The target is a YCII-related domain-containing protein from an Alphaproteobacteria bacterium.

Target sequence: MYVLFGVKTDDIEEANKWLEELLCERSQGRHNEYVGEYYKFGGFSGETVKLCSGTTEDEEGDYPTDEDHPDWALLVFLDDTAEDSARLKALEARPDRFEKLRANRYEDDERDGS

Starting minibinder: SKEAIKRLKELIRKNAEKLFAFFRSKEKSEELKKELEQFAKENGLSEETLETVYDMIQFIYHKEYLR

Predicted structure:
């Protein structure tokens, strides 16, 4: 599944520290031309957690990274995430710091779940 | 390189509908990952390069195709 959280701070370094403590993992700082700078937990294989700005900058200007949730300064993306993920459960246990904004299950999981 | 990333971005956007149909299925997305890993090994691409590309594709999918 793919899950989106908003972060209840506008300080990306504070948010990264919150995630490192919560997940008991060290993040890696990364960059790509699409979102700019972000912090990543996990690697190529399996689920990942990505912390980035709620604003995307390109040649035409600044845009909300998620158009349905434009007021969030920071977002956390849980990609390729298992429904029983320990990382997902950890984030869900801290609604004082992270707010779940969206969750999208795989289409074949939704079929099987019926 | 910067030019290679720009070309890859254009290719992703050009083929977005076909590419993201794979991401809607857990089974198909796992097959895509395996194909990308094999492609990288066959062409001598670093794991870091592959990871950067895949991260970009996941961001595009999450931002543009999910609600």
């Amino acid at each position: 599944m793919y899950v989106l959280f908003g972060v209840k701070t506008d300080d990306i370094e504070e948010a990264n520290k919150w995630l490192e403590e919560l997940l008991c993992e060290r993040s890696q700082g990364r960059h790509n031309e699409y979102v700019g700078e972000y912090y990543k937990f996990g690697g190529f294989s399996g689920e990942t957690v990505k912390l980035c700005s709620g604003t995307t900058e390109d040649e035409e200007g600044d845009y909300p990274t998620d158009e349905d949730h434009p007021d969030w300064a920071l977002l956390v993306f849980l990609d390729d995430t298992a429904e029983d993920s320990a990382r997902l459960k950890a984030l869900e246990a801290r609604p004082d710091r992270f707010e779940k904004l969206r969750a999208n299950r795989y289409e074949d999981d939704e079929r099987d779940g019926s | 390189s910067k030019e290679a990333i720009k070309r890859l971005k254009e290719l992703i956007r050009k083929n977005a509908e076909k590419l993201f149909a794979f991401f809607r299925s857990k089974e198909k997305s796992e097959e895509l990952k395996k194909e990308l890993e094999q492609f990288a090994k066959e062409n001598g691409l670093s794991e870091e390069t592959l990871e950067t590309v895949y991260d970009m594709i996941q961001f595009i999918y999450h931002k543009e195709y999910l609600r």

All structures and outcomes here are computed rather than measured, with each change judged by its effect on a predicted interface.

The first variant makes Leu50→Lys and Tyr61→Phe in helix 3 of the starting binder, which serves as the template. Predicted binding is about the same, so neither is kept. Lys50 lies against the target's Phe44 as leucine did, and Phe61 still meets the target's Tyr2. Lysine's hydrocarbon stem can apparently stand in for leucine, and the tyrosine hydroxyl seems dispensable.

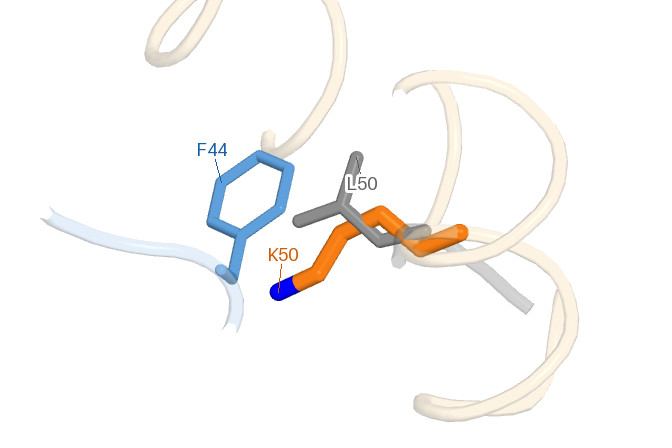
Leu50→Lys beside the target's Phe44, with the old side chain gray, the new one orange and target residues blue. The close-ups each come from a single predicted structure, whose polar contacts are dashed; the discussion ignores those that don't recur across predictions.

With Ile60→Pro in helix 3 and Leu66→Phe in the tail, the modelled interface deteriorates. Pro60 still touches the target's Tyr34, but binder Met56 no longer does, and residue 66 trades the target's Tyr2 and Asn104 for Arg102. Proline lacks the backbone hydrogen that a helix relies on, so distortion is plausible, although the altered tail could also be responsible.

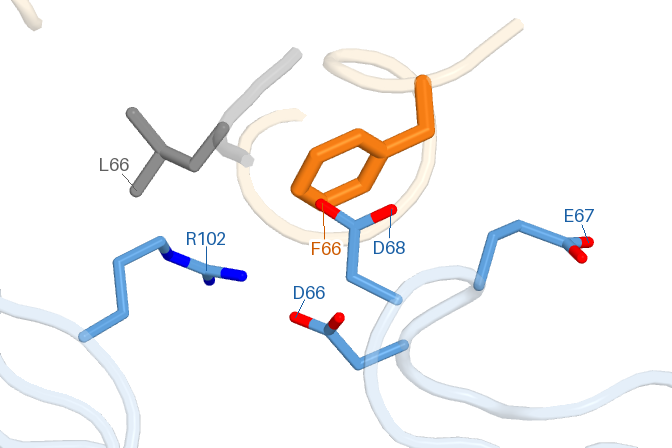
Leu66→Phe near the target's Asp66, Glu67, Asp68 and Arg102, with the old binder laid onto the new pose.

Pairing Ile60→Leu with His62→Arg leaves predicted binding essentially unchanged, and the template stands. Leu60 stays on the target's Tyr34. Arg62 preserves histidine's packing against the target's Tyr2 and Phe77 and turns a hydrogen bond with Asp79 into a salt bridge. It also approaches the target's Arg102, whose like charge may cancel the benefit.

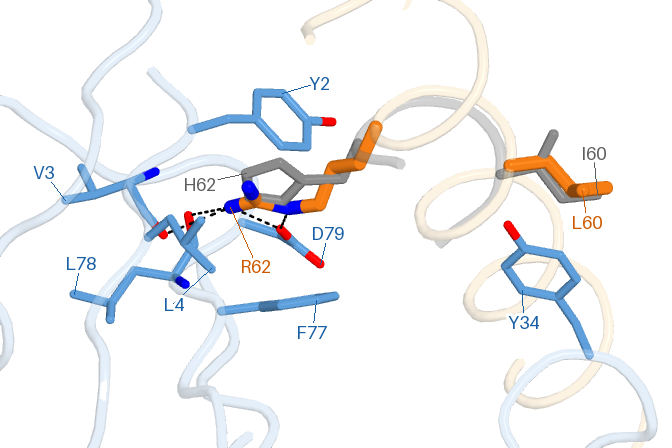
His62→Arg and Ile60→Leu among the target's Tyr2, Tyr34, Phe77 and Asp79.

Leu36→Ala in helix 2, with Glu48→Arg and Glu51→Asp in helix 3, makes no clear difference to the modelled interface and is not retained. Residue 36 only grazes the target's Phe44 in either form. Arg48 rests against the target's Arg30 despite their shared charge. The shorter Asp51 keeps its salt bridge to that arginine but loses the one to the target's Lys40.

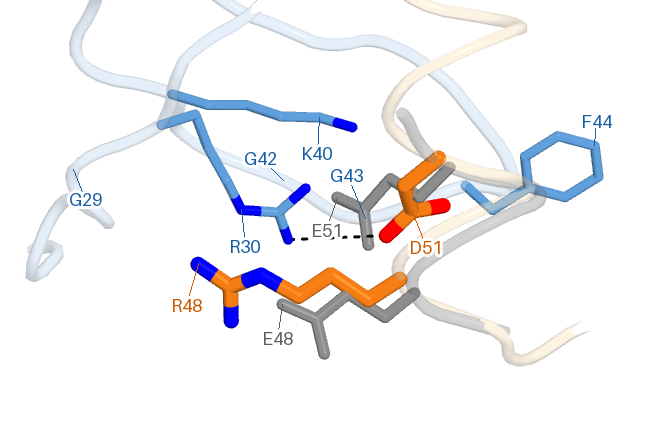
Glu51→Asp and Glu48→Arg near the target's Arg30, Lys40 and Phe44.

A variant carrying Phe59→Ser and Tyr61→Met is predicted to bind more weakly. Phe59 reaches from helix 3 into a pocket formed by the target's Tyr34, Val35, Tyr38, Lys50 and Phe77, whereas serine meets only Tyr34. Met61 gives up the contact with the target's Tyr2. Lost aromatic packing is the likely cost, though the two changes cannot be separated.

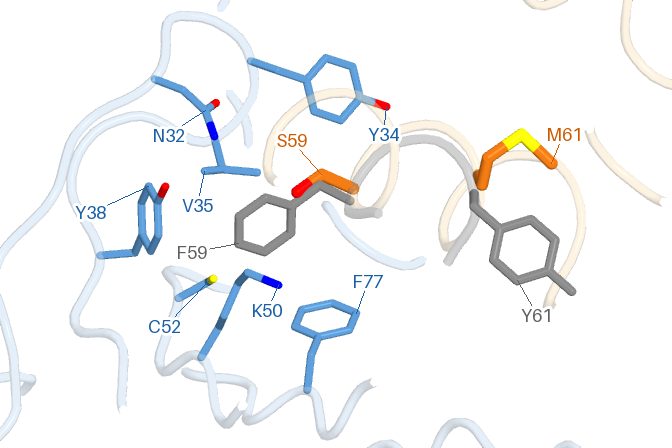
Phe59→Ser and Tyr61→Met with the target's Tyr34, Val35, Tyr38, Lys50 and Phe77.

After Glu37→His in helix 2 and Lys63→Tyr in helix 3, predicted binding holds level, leaving the template as it is. His37 takes over the contact with the target's Phe44. The new tyrosine retains the target's Tyr34 and Thr65, adds Asp66 and hydrogen-bonds to Glu67. Extra contacts do not necessarily improve a prediction.

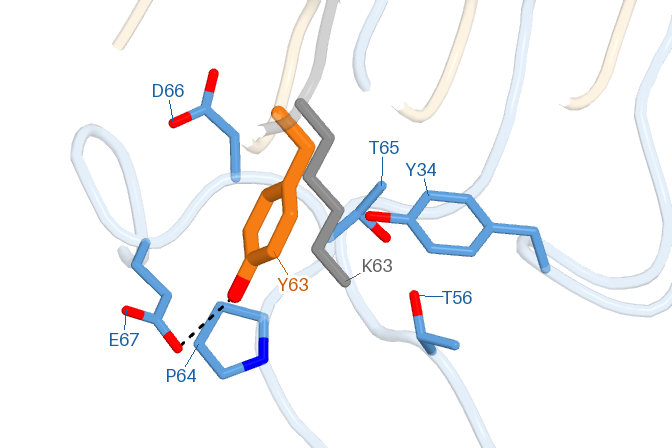
Lys63→Tyr beside the target's Tyr34, Thr65, Asp66 and Glu67.

Phe22→Leu in helix 1 comes with Ser29→Leu in helix 2. The modelled interface improves, and this variant becomes the template. Direct contacts explain little, since residue 22 has no stable target partner before or after, and Leu29 merely brushes the target's Tyr2 and Tyr106. Other contacts come and go, including a new backbone hydrogen bond from binder Phe23 to the target's Tyr2, so the helices may settle differently.

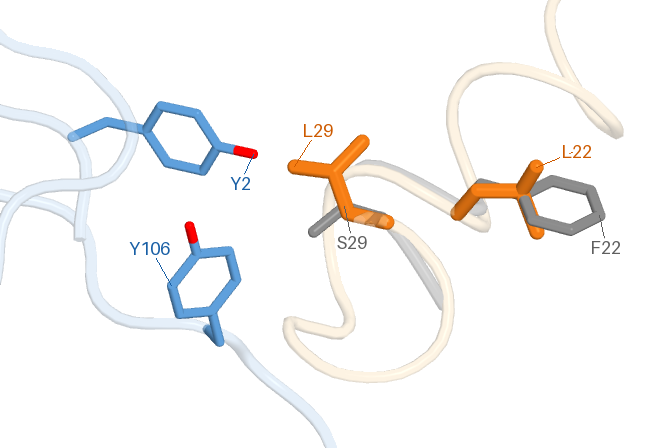
Ser29→Leu and Phe22→Leu with the target's Tyr2 and Tyr106.

Adding Thr49→Asp and Ile60→Arg in helix 3 gives a design predicted to bind more tightly, and both are carried forward. Residue 49 still makes no lasting target contact, and Arg60 leans on the target's Tyr34 as isoleucine did. The benefit may be indirect, as binder Phe23 now packs against the target's Tyr2, and binder Glu51 against the target's Arg30.

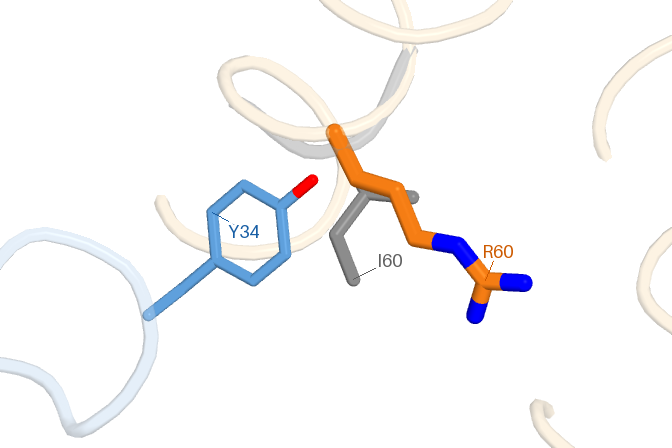
Ile60→Arg next to the target's Tyr34.

On this template, Lys9→Ser and Phe23→Asn in helix 1 are combined with Glu48→Asp. The modelled interface deteriorates sharply. Ser9 loses lysine's salt bridge to the target's Glu33, and Asn23 loses both the packing and the backbone hydrogen bond to the target's Tyr2. A new salt bridge from Asp48 to the target's Arg30 evidently cannot make up for them.

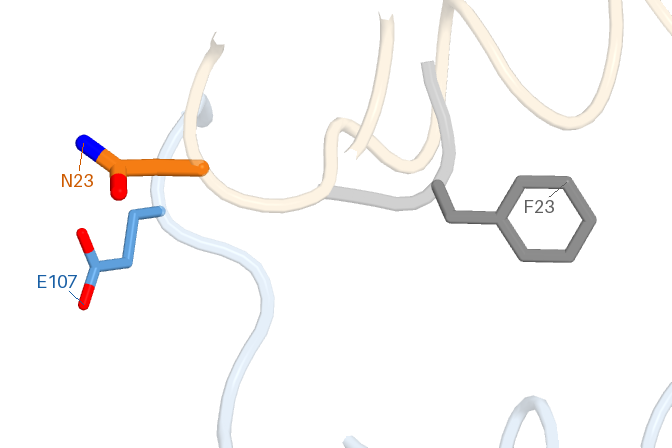
Phe23→Asn and the target's Glu107, with the old binder superimposed on the new pose.

Phe23→Gly and Arg24→Val, at the end of helix 1, yield a variant expected to bind far more weakly. Gly23 lets go of the target's Tyr2. Arg24 held the target's Glu107 through a salt bridge and a hydrogen bond between backbones, while valine touches the target's Tyr106 instead. Binder Ser25 also loses its hydrogen bond to the target's Asp108, suggesting that this stretch works as a unit.

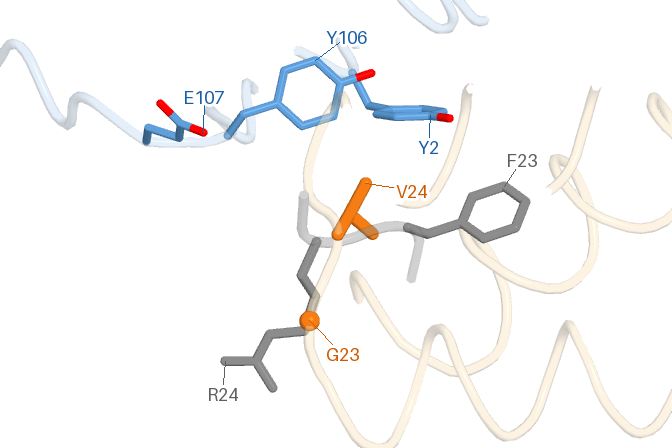
Arg24→Val and Phe23→Gly near the target's Tyr2, Tyr106 and Glu107.

Glu37→Asp and Asp55→Glu both conserve charge. The resulting variant is predicted to bind more weakly. Asp37 scarcely reaches the target's Phe44, against which glutamate rested. In helix 3, Glu55 retains aspartate's salt bridges to the target's Arg30 and Lys40 and its hydrogen bond to Tyr38. Nearby, however, binder Glu51 and Thr52 lose packing against the target's Arg30 and Asn32, respectively.

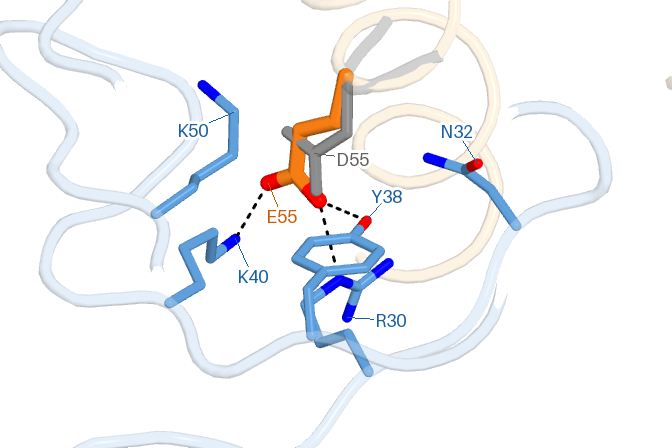
Asp55→Glu among the target's Arg30, Asn32, Tyr38, Lys40 and Lys50.

When Glu37→Asp is paired with Glu48→Ala, the modelled interface is about as good as the template's, and neither change is adopted. Ala48 keeps the hydrogen bond to the target's Arg30 because the binder's backbone makes it. Asp37 again withdraws from the target's Phe44, now without apparent cost. That points to Asp55→Glu as the previous variant's problem, perhaps because the longer side chain displaces its neighbours.

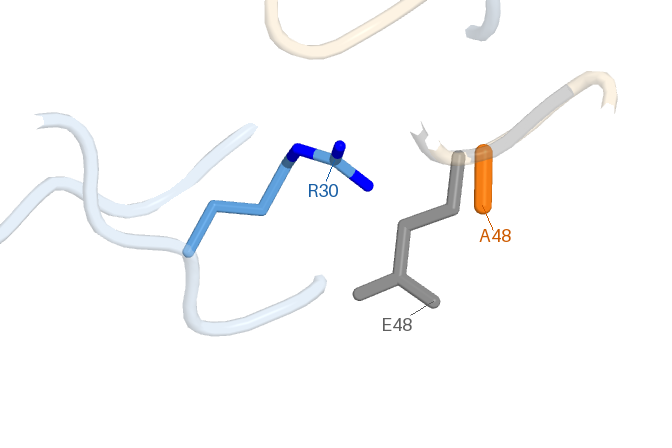
Glu48→Ala beside the target's Arg30.

With Asp55→Gln and Arg60→Lys, the design is predicted to bind much more weakly. Gln55 still hydrogen-bonds to the target's Tyr38, but a neutral amide cannot form the salt bridges to Arg30 and Lys40. Lys60 preserves both the positive charge and the contact with the target's Tyr34, making the lost acid the likelier cause.

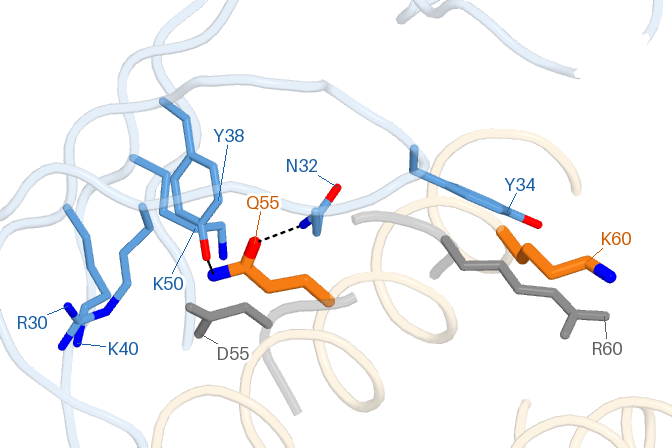
Asp55→Gln and Arg60→Lys with the target's Arg30, Tyr34, Tyr38 and Lys40.

Glu27→Ser in helix 2 joins Val53→Ile and Lys63→Arg in helix 3. The modelled interface improves, and all three enter the template. Ser27 hydrogen-bonds to the target's Asp108 without placing a negative charge beside it, as glutamate did. Where lysine made only glancing contacts, Arg63 packs against the target's Tyr63 and forms a salt bridge with its Glu67. Residue 53 has no stable target contact in either form. Reduced repulsion and firmer charge pairing may both contribute.

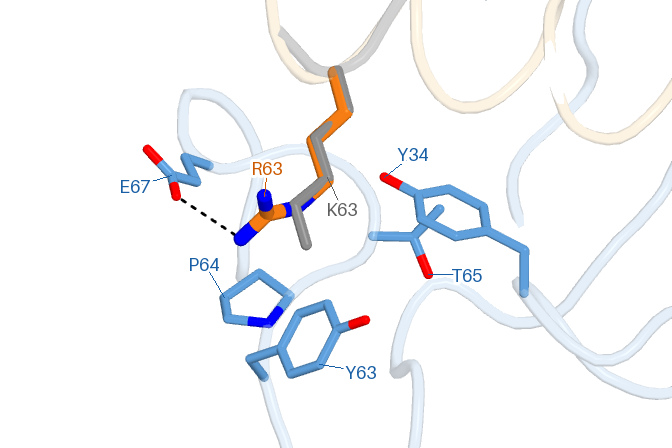
Lys63→Arg among the target's Tyr34, Tyr63, Pro64, Thr65 and Glu67.

Introducing Glu51→Ser, Glu64→Met and Arg67→Tyr makes the modelled interface deteriorate severely. Ser51 hydrogen-bonds to the backbone of the target's Phe44 but forfeits the salt bridges to Arg30 and Lys40. Binder residues 64 and 67, near the chain's end, had only faint contacts to lose. Since aspartate was tolerated at 51 on the starting template, removing the charge is the probable cause.

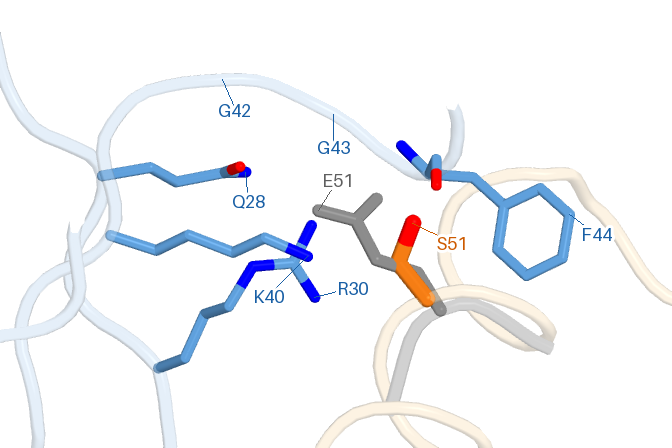
Glu51→Ser near the target's Arg30, Lys40, Gly43 and Phe44.

The combination of Lys9→Trp, Arg24→Gln and Glu48→Leu is expected to bind more weakly. Trp9 loses the salt bridge to the target's Glu33. Gln24 maintains the backbone hydrogen bond and packing with the target's Glu107, but not the charge pairing. Leu48 settles against the target's Arg30, which loses its packing with binder Glu51 and its hydrogen bond with binder Thr52. Any of these losses could matter.

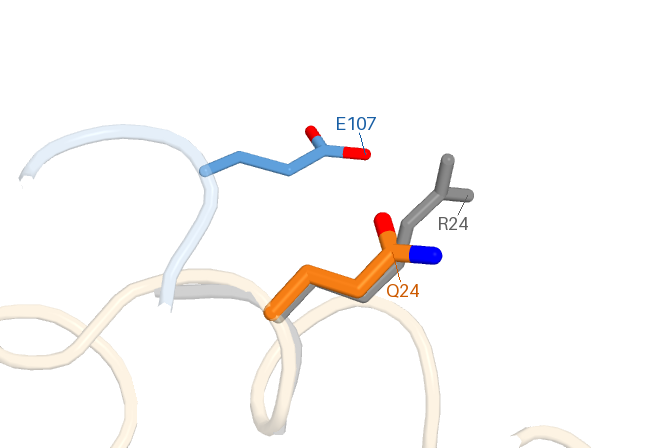
Arg24→Gln beside the target's Glu107.

With Lys33→Val in helix 2 and Phe59→Val in helix 3, the modelled interface deteriorates. Val33 stays on the target's Phe44 and adds Ser45, but drops the salt bridge to Asp80. Val59 still touches the target's Tyr34, Val35 and Phe77, yet falls short of Tyr38, Lys50 and Cys52. The pocket seems to need bulk as well as hydrophobicity, though the missing lysine may share the blame.

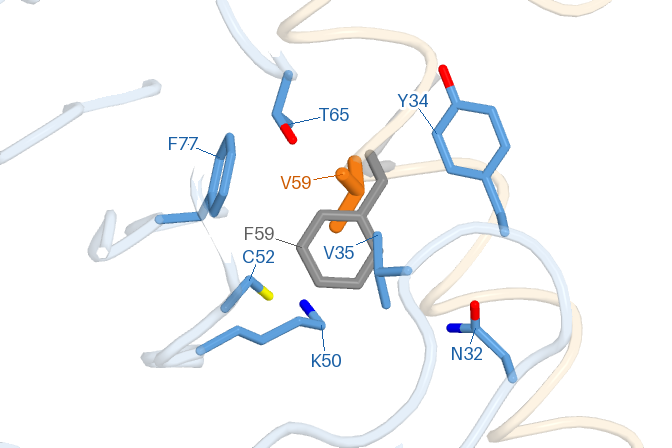
Phe59→Val among the target's Tyr34, Val35, Lys50, Cys52 and Phe77.

The best design carries Phe22→Leu, Glu27→Ser, Ser29→Leu, Thr49→Asp, Val53→Ile, Ile60→Arg and Lys63→Arg. Its interface is modelled with confidence, and it is predicted to bind far more tightly than the starting binder.

Final sequence: SKEAIKRLKELIRKNAEKLFALFRSKSKLEELKKELEQFAKENGLSEEDLETIYDMIQFRYHREYLR

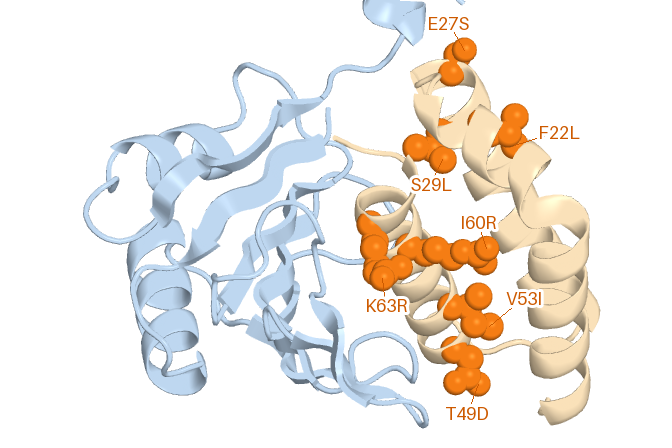
The whole final complex, with the target pale blue, the binder pale orange and side chains that differ from the start as orange spheres.

Because the changes came in groups, the preferences at single positions are inferences. The predictions favor a binder whose helix 3 presents acids at 51 and 55 to the target's Arg30 and Lys40, with the shorter aspartate at 55. They also favor a large aromatic at 59, filling the pocket lined by the target's Tyr34, Tyr38 and Phe77. At the end of helix 1, they favor phenylalanine at 23 against the target's Tyr2 and arginine at 24 against its Glu107.

Around these anchors, the preferred design places positive side chains at 9, 33 and 63, opposite the target's Glu33, Asp80 and Glu67, and a small neutral polar residue at 27 beside the target's Asp108. It also keeps Leu22, Leu29, Asp49 and Arg60, whose benefit direct contacts do not explain. Binder positions 37, 48 and 50 tolerate some variety. The predictions argue against neutralizing the two acids, lengthening residue 55, shrinking the aromatics at 23 and 59, removing the charge at 24 and, more tentatively, putting proline in helix 3.